Nanobody replacements against an HTH marR-type domain-containing protein

The target is an HTH marR-type domain-containing protein.

Target sequence: MEGPGNGAGRMWLIQQRIDSEIGDSGLTRLSWMAAAHVEDSPGLTIGDLAGRLEVGRATAGQLVDRMVQGGWVERWASPDDRRAQIVTATPKARAMLEELAPRQSALEDEILQDLSADERRILLALLERIRARLGR

Starting nanobody sequence: EVQLVESGGGVVQPGGSLRLSCAASGFTLKYYYMAWYRQAAGIERELIASIASNGGIYYVDSVKGRFTISRDNSENTMYLQMNSLRAEDTGLYYCARERLLFGLGPYWGQGTLVTVSS

A model of the two together, with the target as the first chain:
Amino acid sequence: MEGPGNGAGRMWLIQQRIDSEIGDSGLTRLSWMAAAHVEDSPGLTIGDLAGRLEVGRATAGQLVDRMVQGGWVERWASPDDRRAQIVTATPKARAMLEELAPRQSALEDEILQDLSADERRILLALLERIRARLGR
Amino acid sequence: EVQLVESGGGVVQPGGSLRLSCAASGFTLKYYYMAWYRQAAGIERELIASIASNGGIYYVDSVKGRFTISRDNSENTMYLQMNSLRAEDTGLYYCARERLLFGLGPYWGQGTLVTVSS
Repeated sequence: MEGPGNGAGRMWLIQQRIDSEIGDSGLTRLSWMAAAHVEDSPGLTIGDLAGRLEVGRATAGQLVDRMVQGGWVERWASPDDRRAQIVTATPKARAMLEELAPRQSALEDEILQDLSADERRILLALLERIRARLGR
Repeated sequence: EVQLVESGGGVVQPGGSLRLSCAASGFTLKYYYMAWYRQAAGIERELIASIASNGGIYYVDSVKGRFTISRDNSENTMYLQMNSLRAEDTGLYYCARERLLFGLGPYWGQGTLVTVSS
């Protein structure tokens, strides 16, 4: 019942395109997203990652377990809170992110192809303001 | 692993020129939307120039005609040539790697200081 609506339908189409681009890469879309977040933000806790991925903490924990088993990430005790675990990317994950970068680039270019340079600038500025409000 | 290192900042008189460099490591720069941001004291960072993975270039109006963004894929480095500098160009200059999908924010370098004063 939580299928696409008007605005949600546009995001769902982007997710479908991402799924088709990763094909036989050995990663799911959620794993790709997780690896990207972990690479860009060293020291993320599993709770932080759950928030970034917009999934429940249990789902993030299960994802991390699978990614550890696949050799994509490692978990460590947080130096700031022994009850929390942080997640780091392995060389395998970093290599796969680099392999997928041209596909990501091509998809971003396709999604934005009808926007002028000024429209792209405005979009990036607006998204950054939204991220800053939500990520505080 | 992933790293962005800006260099080339300094003190220059109005009308002068500087060339900023952003050396990237841990990823292939040409596959990403890359940008220069500027932060004056007490103000939020503002996008001033960008270069898309396909080579498309953008400048904010206040720097258009004076600044030139470029990249050298063999050196995995982005540049900002700044000519006809003005006092209002003073600030910290950051390079950024953008990743629009996945909800990621920009990955920032450490910044390099540009001071334009007489």

All structures and binding outcomes here are computed rather than measured, and may be mistaken.

1. Q: How do the binder replacements R97Y and L104Y affect the bound state? A: Its predicted stability is about the same, so the starting design remains the incumbent, the best so far. In CDR3, position 97 trades a salt bridge with target D40 for a hydrogen bond. Position 104 gives up target A36 and a backbone hydrogen bond to R131, and lies against target H37, R52 and R131. These exchanges may roughly cancel.

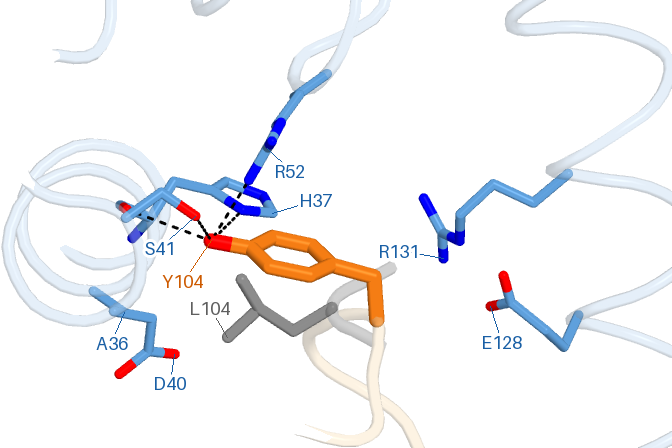
L104Y near target A36, H37, R52 and R131, with the old side chain gray, the new one orange and target residues blue. Throughout, dashed lines are the polar contacts of just the one model drawn; the text follows the consensus of the predictions, so the two can differ.

2. Q: Is the mutant with L100K and G105A better, worse or tied? A: Worse, by prediction. In the incumbent's CDR3, L100 rests against target L112 and L124 while its backbone bonds to target E108; G105 only grazes the target. The mutant cannot be placed reliably, so its contacts are unknown. A charged lysine may suit the two leucines poorly, but neither replacement is tested alone.

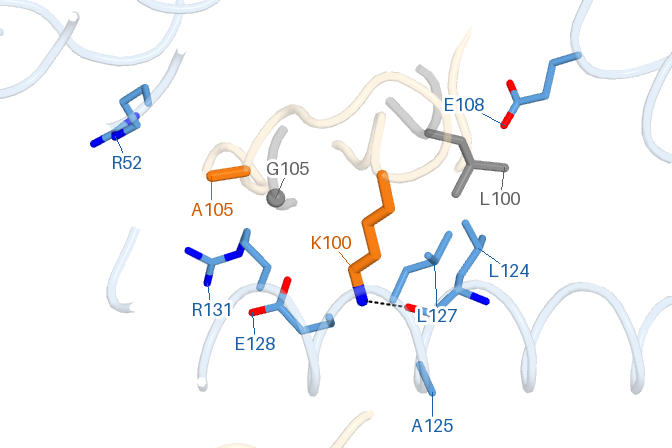
L100K and G105A, with target E108, L124, E128 and R131.

3. Q: Are Y31E and S53L together harmful or helpful to the complex? A: They are predicted to be very harmful. Y31 in CDR1 covers target A101 and P102, and S53 in CDR2 hydrogen-bonds to target S105 and D109. The mutant has no dependable modelled position. Putting a charge on a nonpolar patch and a hydrocarbon beside polar partners could each be costly.

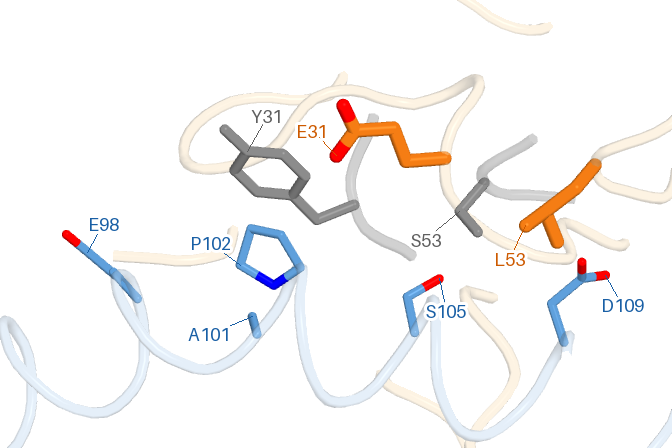
Y31E and S53L, with target A101, P102, S105 and D109.

4. Q: Would L100F make a stronger or weaker binder? A: Neither; predicted binding is comparable. Phenylalanine keeps this CDR3 position's backbone hydrogen bond to target E108 and its contacts with L112 and L124, and also reaches target R120. The site seems to accept a larger hydrophobic group without rewarding it, and L100 stays.

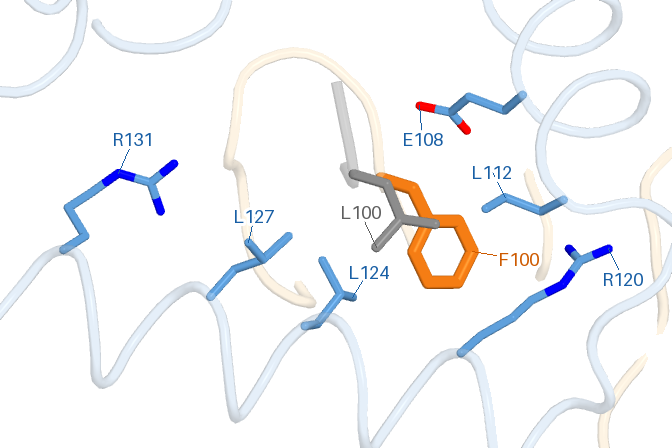
L100F beside target E108, L112, R120 and L124.

5. Q: Is the Y31T mutant worse at binding than the incumbent? A: Yes, it is predicted to be worse. The binder's Y31 lies over target A101 and P102, with a backbone hydrogen bond to S105. Where the mutant sits is uncertain, but a short threonine probably cannot cover that nonpolar surface as a ring does.

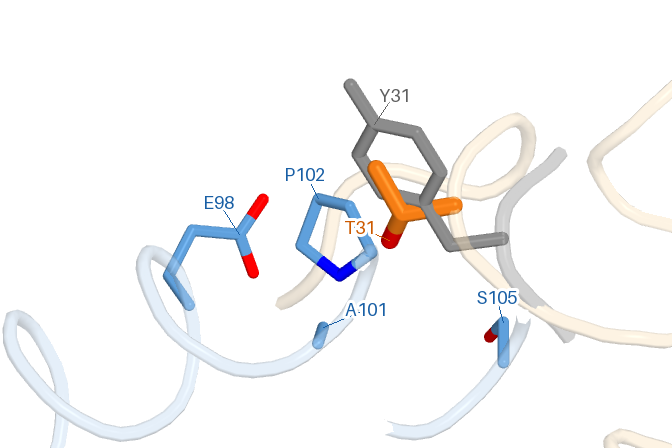
Y31T beside target A101, P102 and S105.

6. Q: What do G26I and L100R do to the bound state? A: They are predicted to destabilise it. Position 26 in CDR1 stays at the fringe of the interface. R100 in CDR3 forms a salt bridge with target E108 but leaves L112 and L124, while binder R99 loses its bridge to target D40. The new charge pair may not repay these losses, although G26I could share the blame.

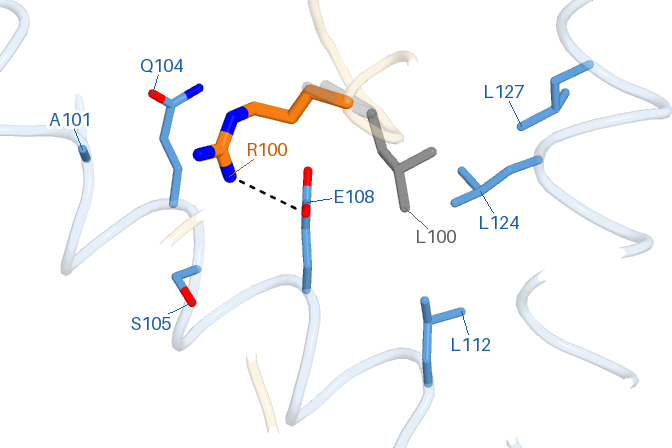
L100R among target Q104, E108, L112 and L124.

7. Q: Which tag fits S53R with N54E: better, worse or tie? A: A predicted tie, so neither is kept. In CDR2, serine's hydrogen bonds to target S105 and D109 give way to an arginine that bonds to the S105 backbone and bridges to E108 and D109. However, binder R53 sits near target R120, and binder E54 near target D109. Repulsion between like charges may offset the new attractions.

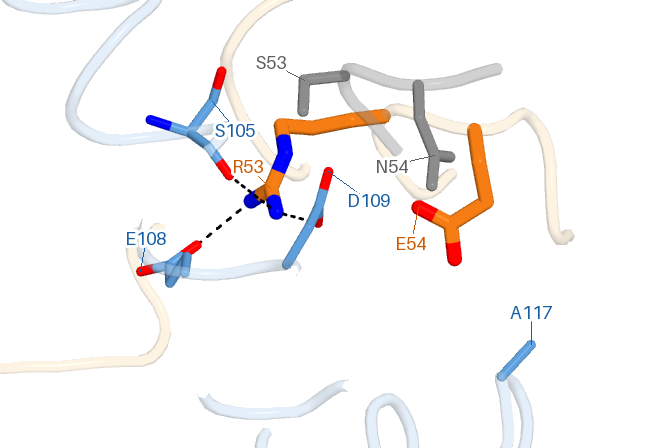
S53R and N54E, with target S105, E108 and D109.

8. Q: Does Y31F harm or help the complex? A: It is predicted to help, and this mutant becomes the incumbent. The CDR1 ring still covers target A101 and P102, and now leans on S105 in place of a backbone hydrogen bond. Elsewhere, binder R97 gains a salt bridge to target E39, and binder E98 one to target R121. The patch plausibly prefers a ring without a hydroxyl, though the distant shifts may contribute.

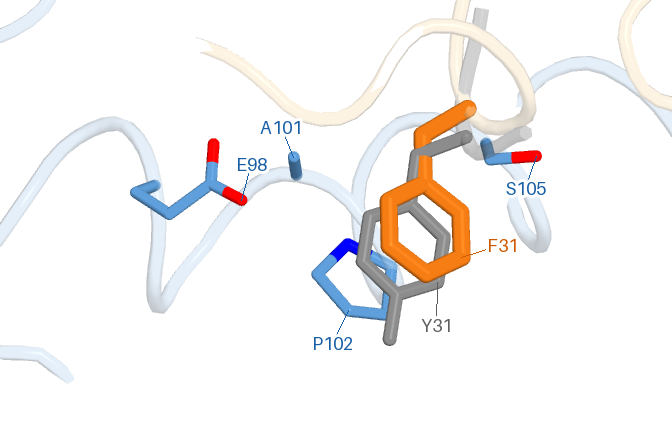
Y31F beside target A101, P102 and S105.

9. Q: Would G103K with G105Y give a stronger or weaker binder? A: Stronger, by prediction, and both are carried forward. The two CDR3 glycines scarcely meet the target. Y105 now lies against target R52 and R131 and hydrogen-bonds to the latter, while K103 finds no consistent partner. Aromatic rings sit well against arginine, which makes tyrosine a plausible contributor, but the replacements are not tested separately.

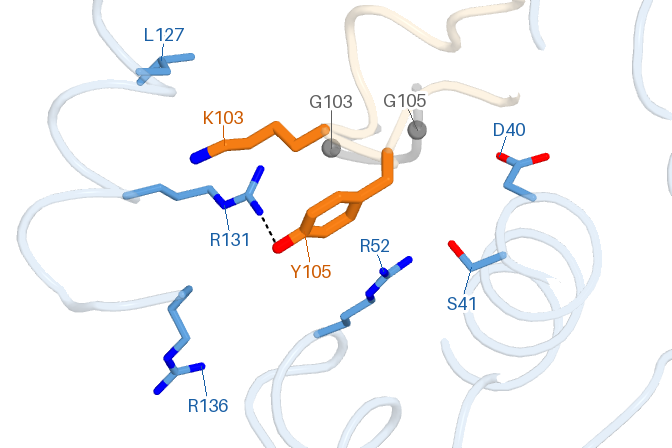
G103K and G105Y, with target D40, R52, R131 and R136.

10. Q: Does the mutant with F31K and N54D bind worse than the incumbent? A: Yes, it is predicted to be far worse. F31 in CDR1 contacts target A101, P102 and S105, and N54 in CDR2 touches target D109. No trustworthy arrangement emerges for the mutant. Losing the ring may hurt, as Y31T suggests, and aspartate could repel target D109.

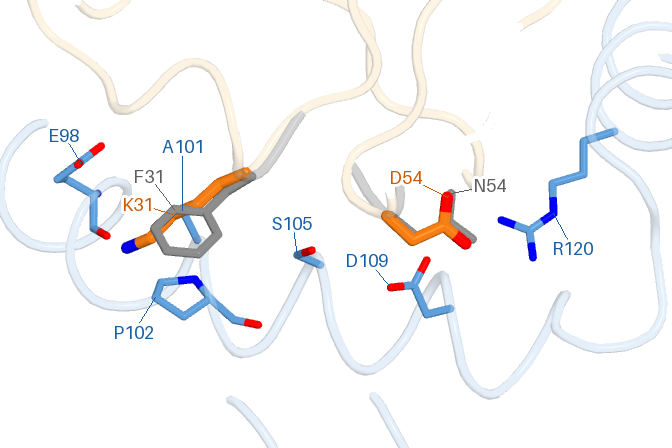
F31K and N54D laid onto the earlier design's pose, with target A101, P102, S105 and D109.

11. Q: How would you characterise the effect of Y58N on the bound state? A: It is greatly destabilised in the prediction. Y58 in CDR2 spans target D118 and R121, whereas asparagine contacts only target A117, bonding to its backbone. Binder S50 and E98 also lose their links to target R121, so a loosened hold around that arginine may explain the drop.

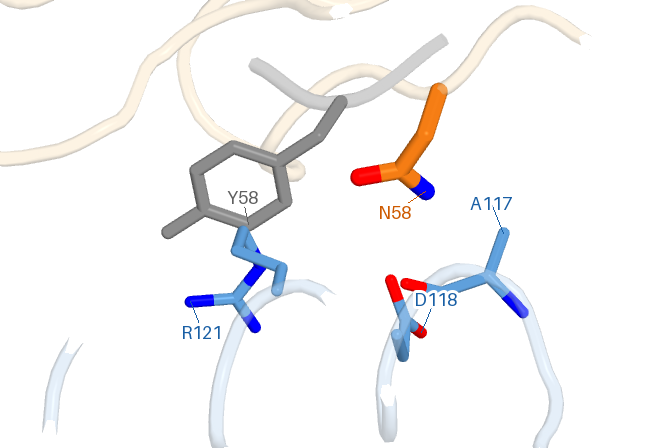
Y58N beside target A117, D118 and R121.

12. Q: Is S50Y with Y58N better, worse or a tie? A: A computed tie, leaving the incumbent in place. In CDR2, S50's hydrogen bond to target R121 gives way to a ring touching target A117, R120, R121 and L124. N58 now hydrogen-bonds to target D118 and R121. Since Y58N alone fares far worse, the new ring appears to compensate for the one removed.

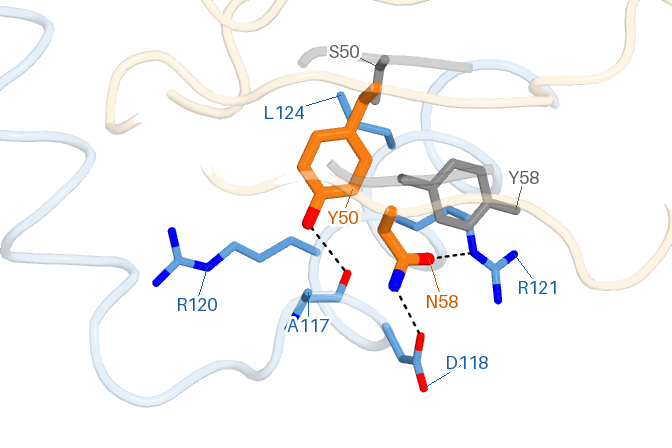
S50Y and Y58N, with target A117, D118, R120, R121 and L124.

13. Q: Is L100P harmful or helpful to the complex? A: Neither; it is predicted to be roughly neutral and is not kept. Proline has no backbone NH, and this CDR3 position loses its hydrogen bond to target E108 and its contact with R120, retaining target L124. That bond therefore seems dispensable, at least with a nonpolar residue still in place.

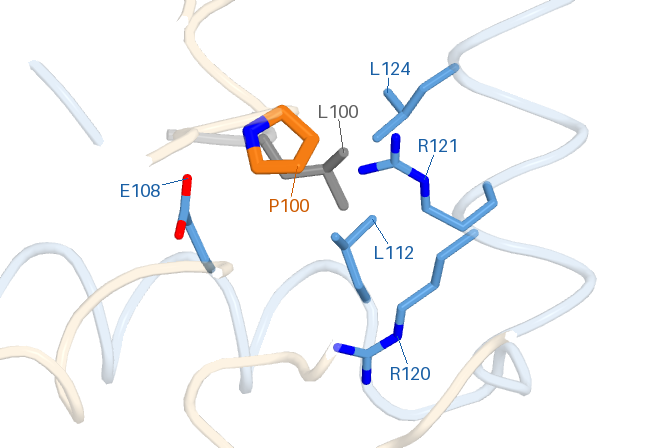
L100P among target E108, L112, R120 and L124.

14. Q: Would S50Y alone make the binder stronger or weaker? A: Weaker, by prediction. The CDR2 serine's hydrogen bond to target R121 is lost; tyrosine rests on that arginine and bonds to the backbone of target A117. It covers less of the target than it does alongside N58, perhaps because the binder's Y50 and Y58 compete for the same surface.

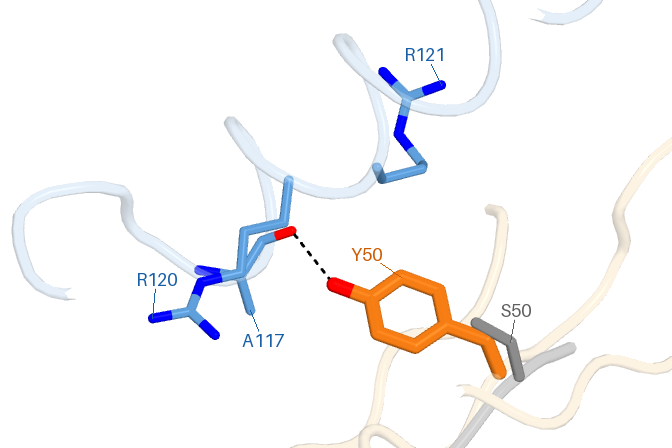
S50Y beside target A117, R120 and R121.

15. Q: Is the mutant with S50Y and E98Y a poorer binder than the incumbent? A: No, they are predicted to be comparable, and the incumbent stays. Y50 in CDR2 lies against target R121 and bonds to its backbone. In CDR3, position 98 exchanges a salt bridge with target R121 for a hydrogen bond to target E128. E98Y appears to offset the cost of S50Y, though the contacts do not make clear how.

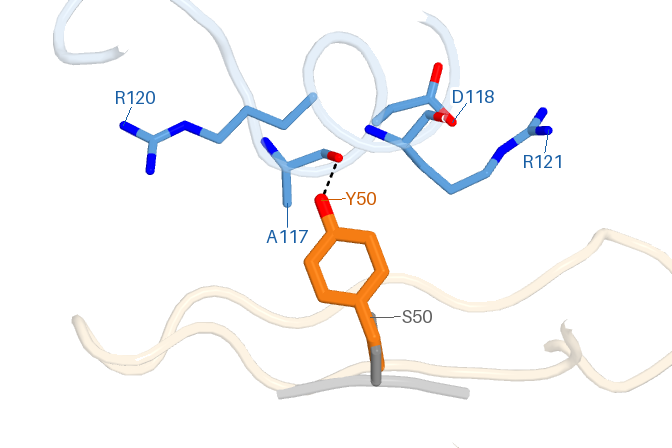
S50Y with target A117, D118, R120 and R121.

16. Q: What is the impact of E98Y and L104G on the bound state? A: It is predicted to be stabilised, and both CDR3 replacements join the incumbent. Position 98 gives up its bridge to target R121 and settles against target L124. Position 104 leaves target H37 and makes a backbone hydrogen bond to R131, while binder R99 gains a bond to the backbone of target A36. New nonpolar contact and a more flexible loop could both contribute.

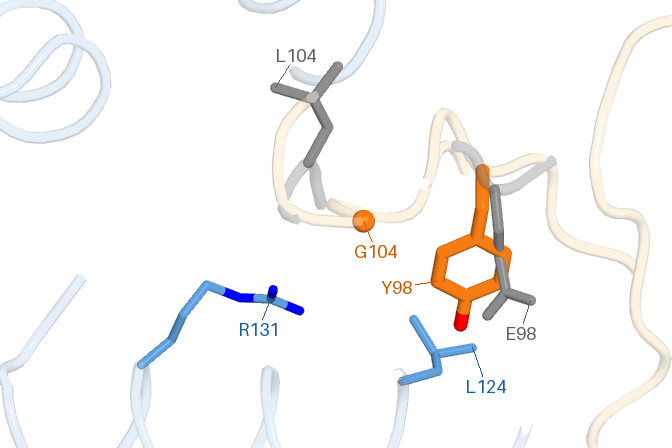
E98Y and L104G, with the old binder laid onto the new pose beside target L124 and R131.

17. Q: Does T28N with A52T count as better, worse or a tie? A: Worse, as modelled. T28 in CDR1 hydrogen-bonds to target E98 through both backbone and side chain, and asparagine keeps only the backbone bond. Position 52 in CDR2 merely brushes target R120 before and after. The lost hydroxyl bond is a likely cause, although A52T may also matter.

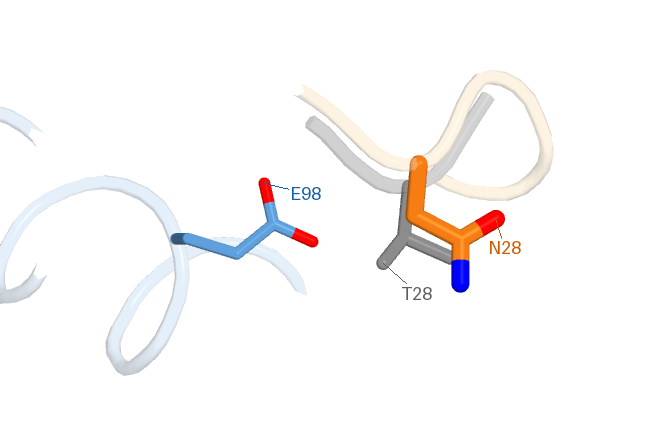
T28N beside target E98.

18. Q: Do L100I and Y105F harm or help the complex? A: They are predicted to harm it. Both CDR3 positions keep their partners: target E108 and L112 for position 100, and target H37, R52 and R131 for 105. However, binder R99 and K103 lose hydrogen bonds to the backbones of target A36 and R52, respectively. Altered branching or the missing hydroxyl might shift the loop; the direct contacts do not explain the result.

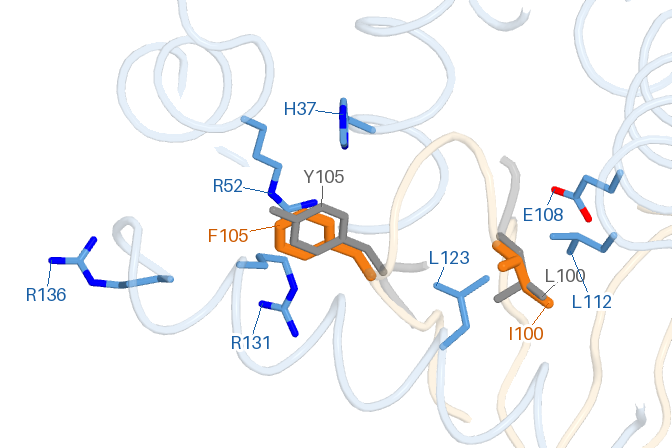
L100I and Y105F, with target H37, R52, E108, L112 and R131.

The best design overall is mutant 16, which carries Y31F, E98Y, G103K, L104G and G105Y. It is predicted to bind far better than the start, with a confidently modelled interface.

Final sequence: EVQLVESGGGVVQPGGSLRLSCAASGFTLKFYYMAWYRQAAGIERELIASIASNGGIYYVDSVKGRFTISRDNSENTMYLQMNSLRAEDTGLYYCARYRLLFKGYPYWGQGTLVTVSS

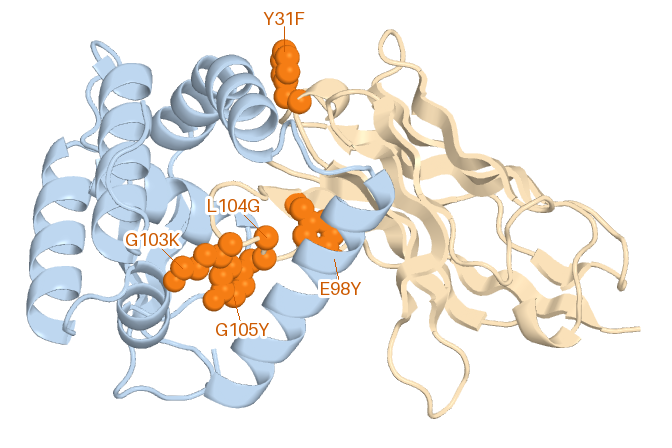
The whole final complex, with the target pale blue, the binder pale orange and side chains that differ from the start as orange spheres.

What does this target want from a binder? The predictions favor an interface carried largely by CDR3. Binder R97 and R99 pair with target E39 and D40, although a mutant with tyrosine at 97 ties. Binder Y98, L100, L101 and F102 cover nonpolar residues including target L124, L112, L107 and W32, respectively. Further along, binder K103 bridges to target E54 in the final model, G104 offers its backbone to target R131, and Y105 lies against target H37, R52 and R131. The CDR3 gains come in pairs, so individual shares remain uncertain.

Outside CDR3, the predictions favor phenylalanine at binder position 31 over target A101 and P102, threonine at 28 for target E98, and a polar side chain at 53 for target S105 and D109. They also favor a single tyrosine beside target R121, either at 58 or at 50 alongside N58.

The predictions argue against losing the ring at binder position 31, removing Y58 without compensation, or adding Y50 on its own. Position 100 seems best kept nonpolar: phenylalanine and proline are tolerated, whereas both double mutants with a positive charge there fare worse. Even conservative changes need care, since L100I with Y105F also lowers predicted binding.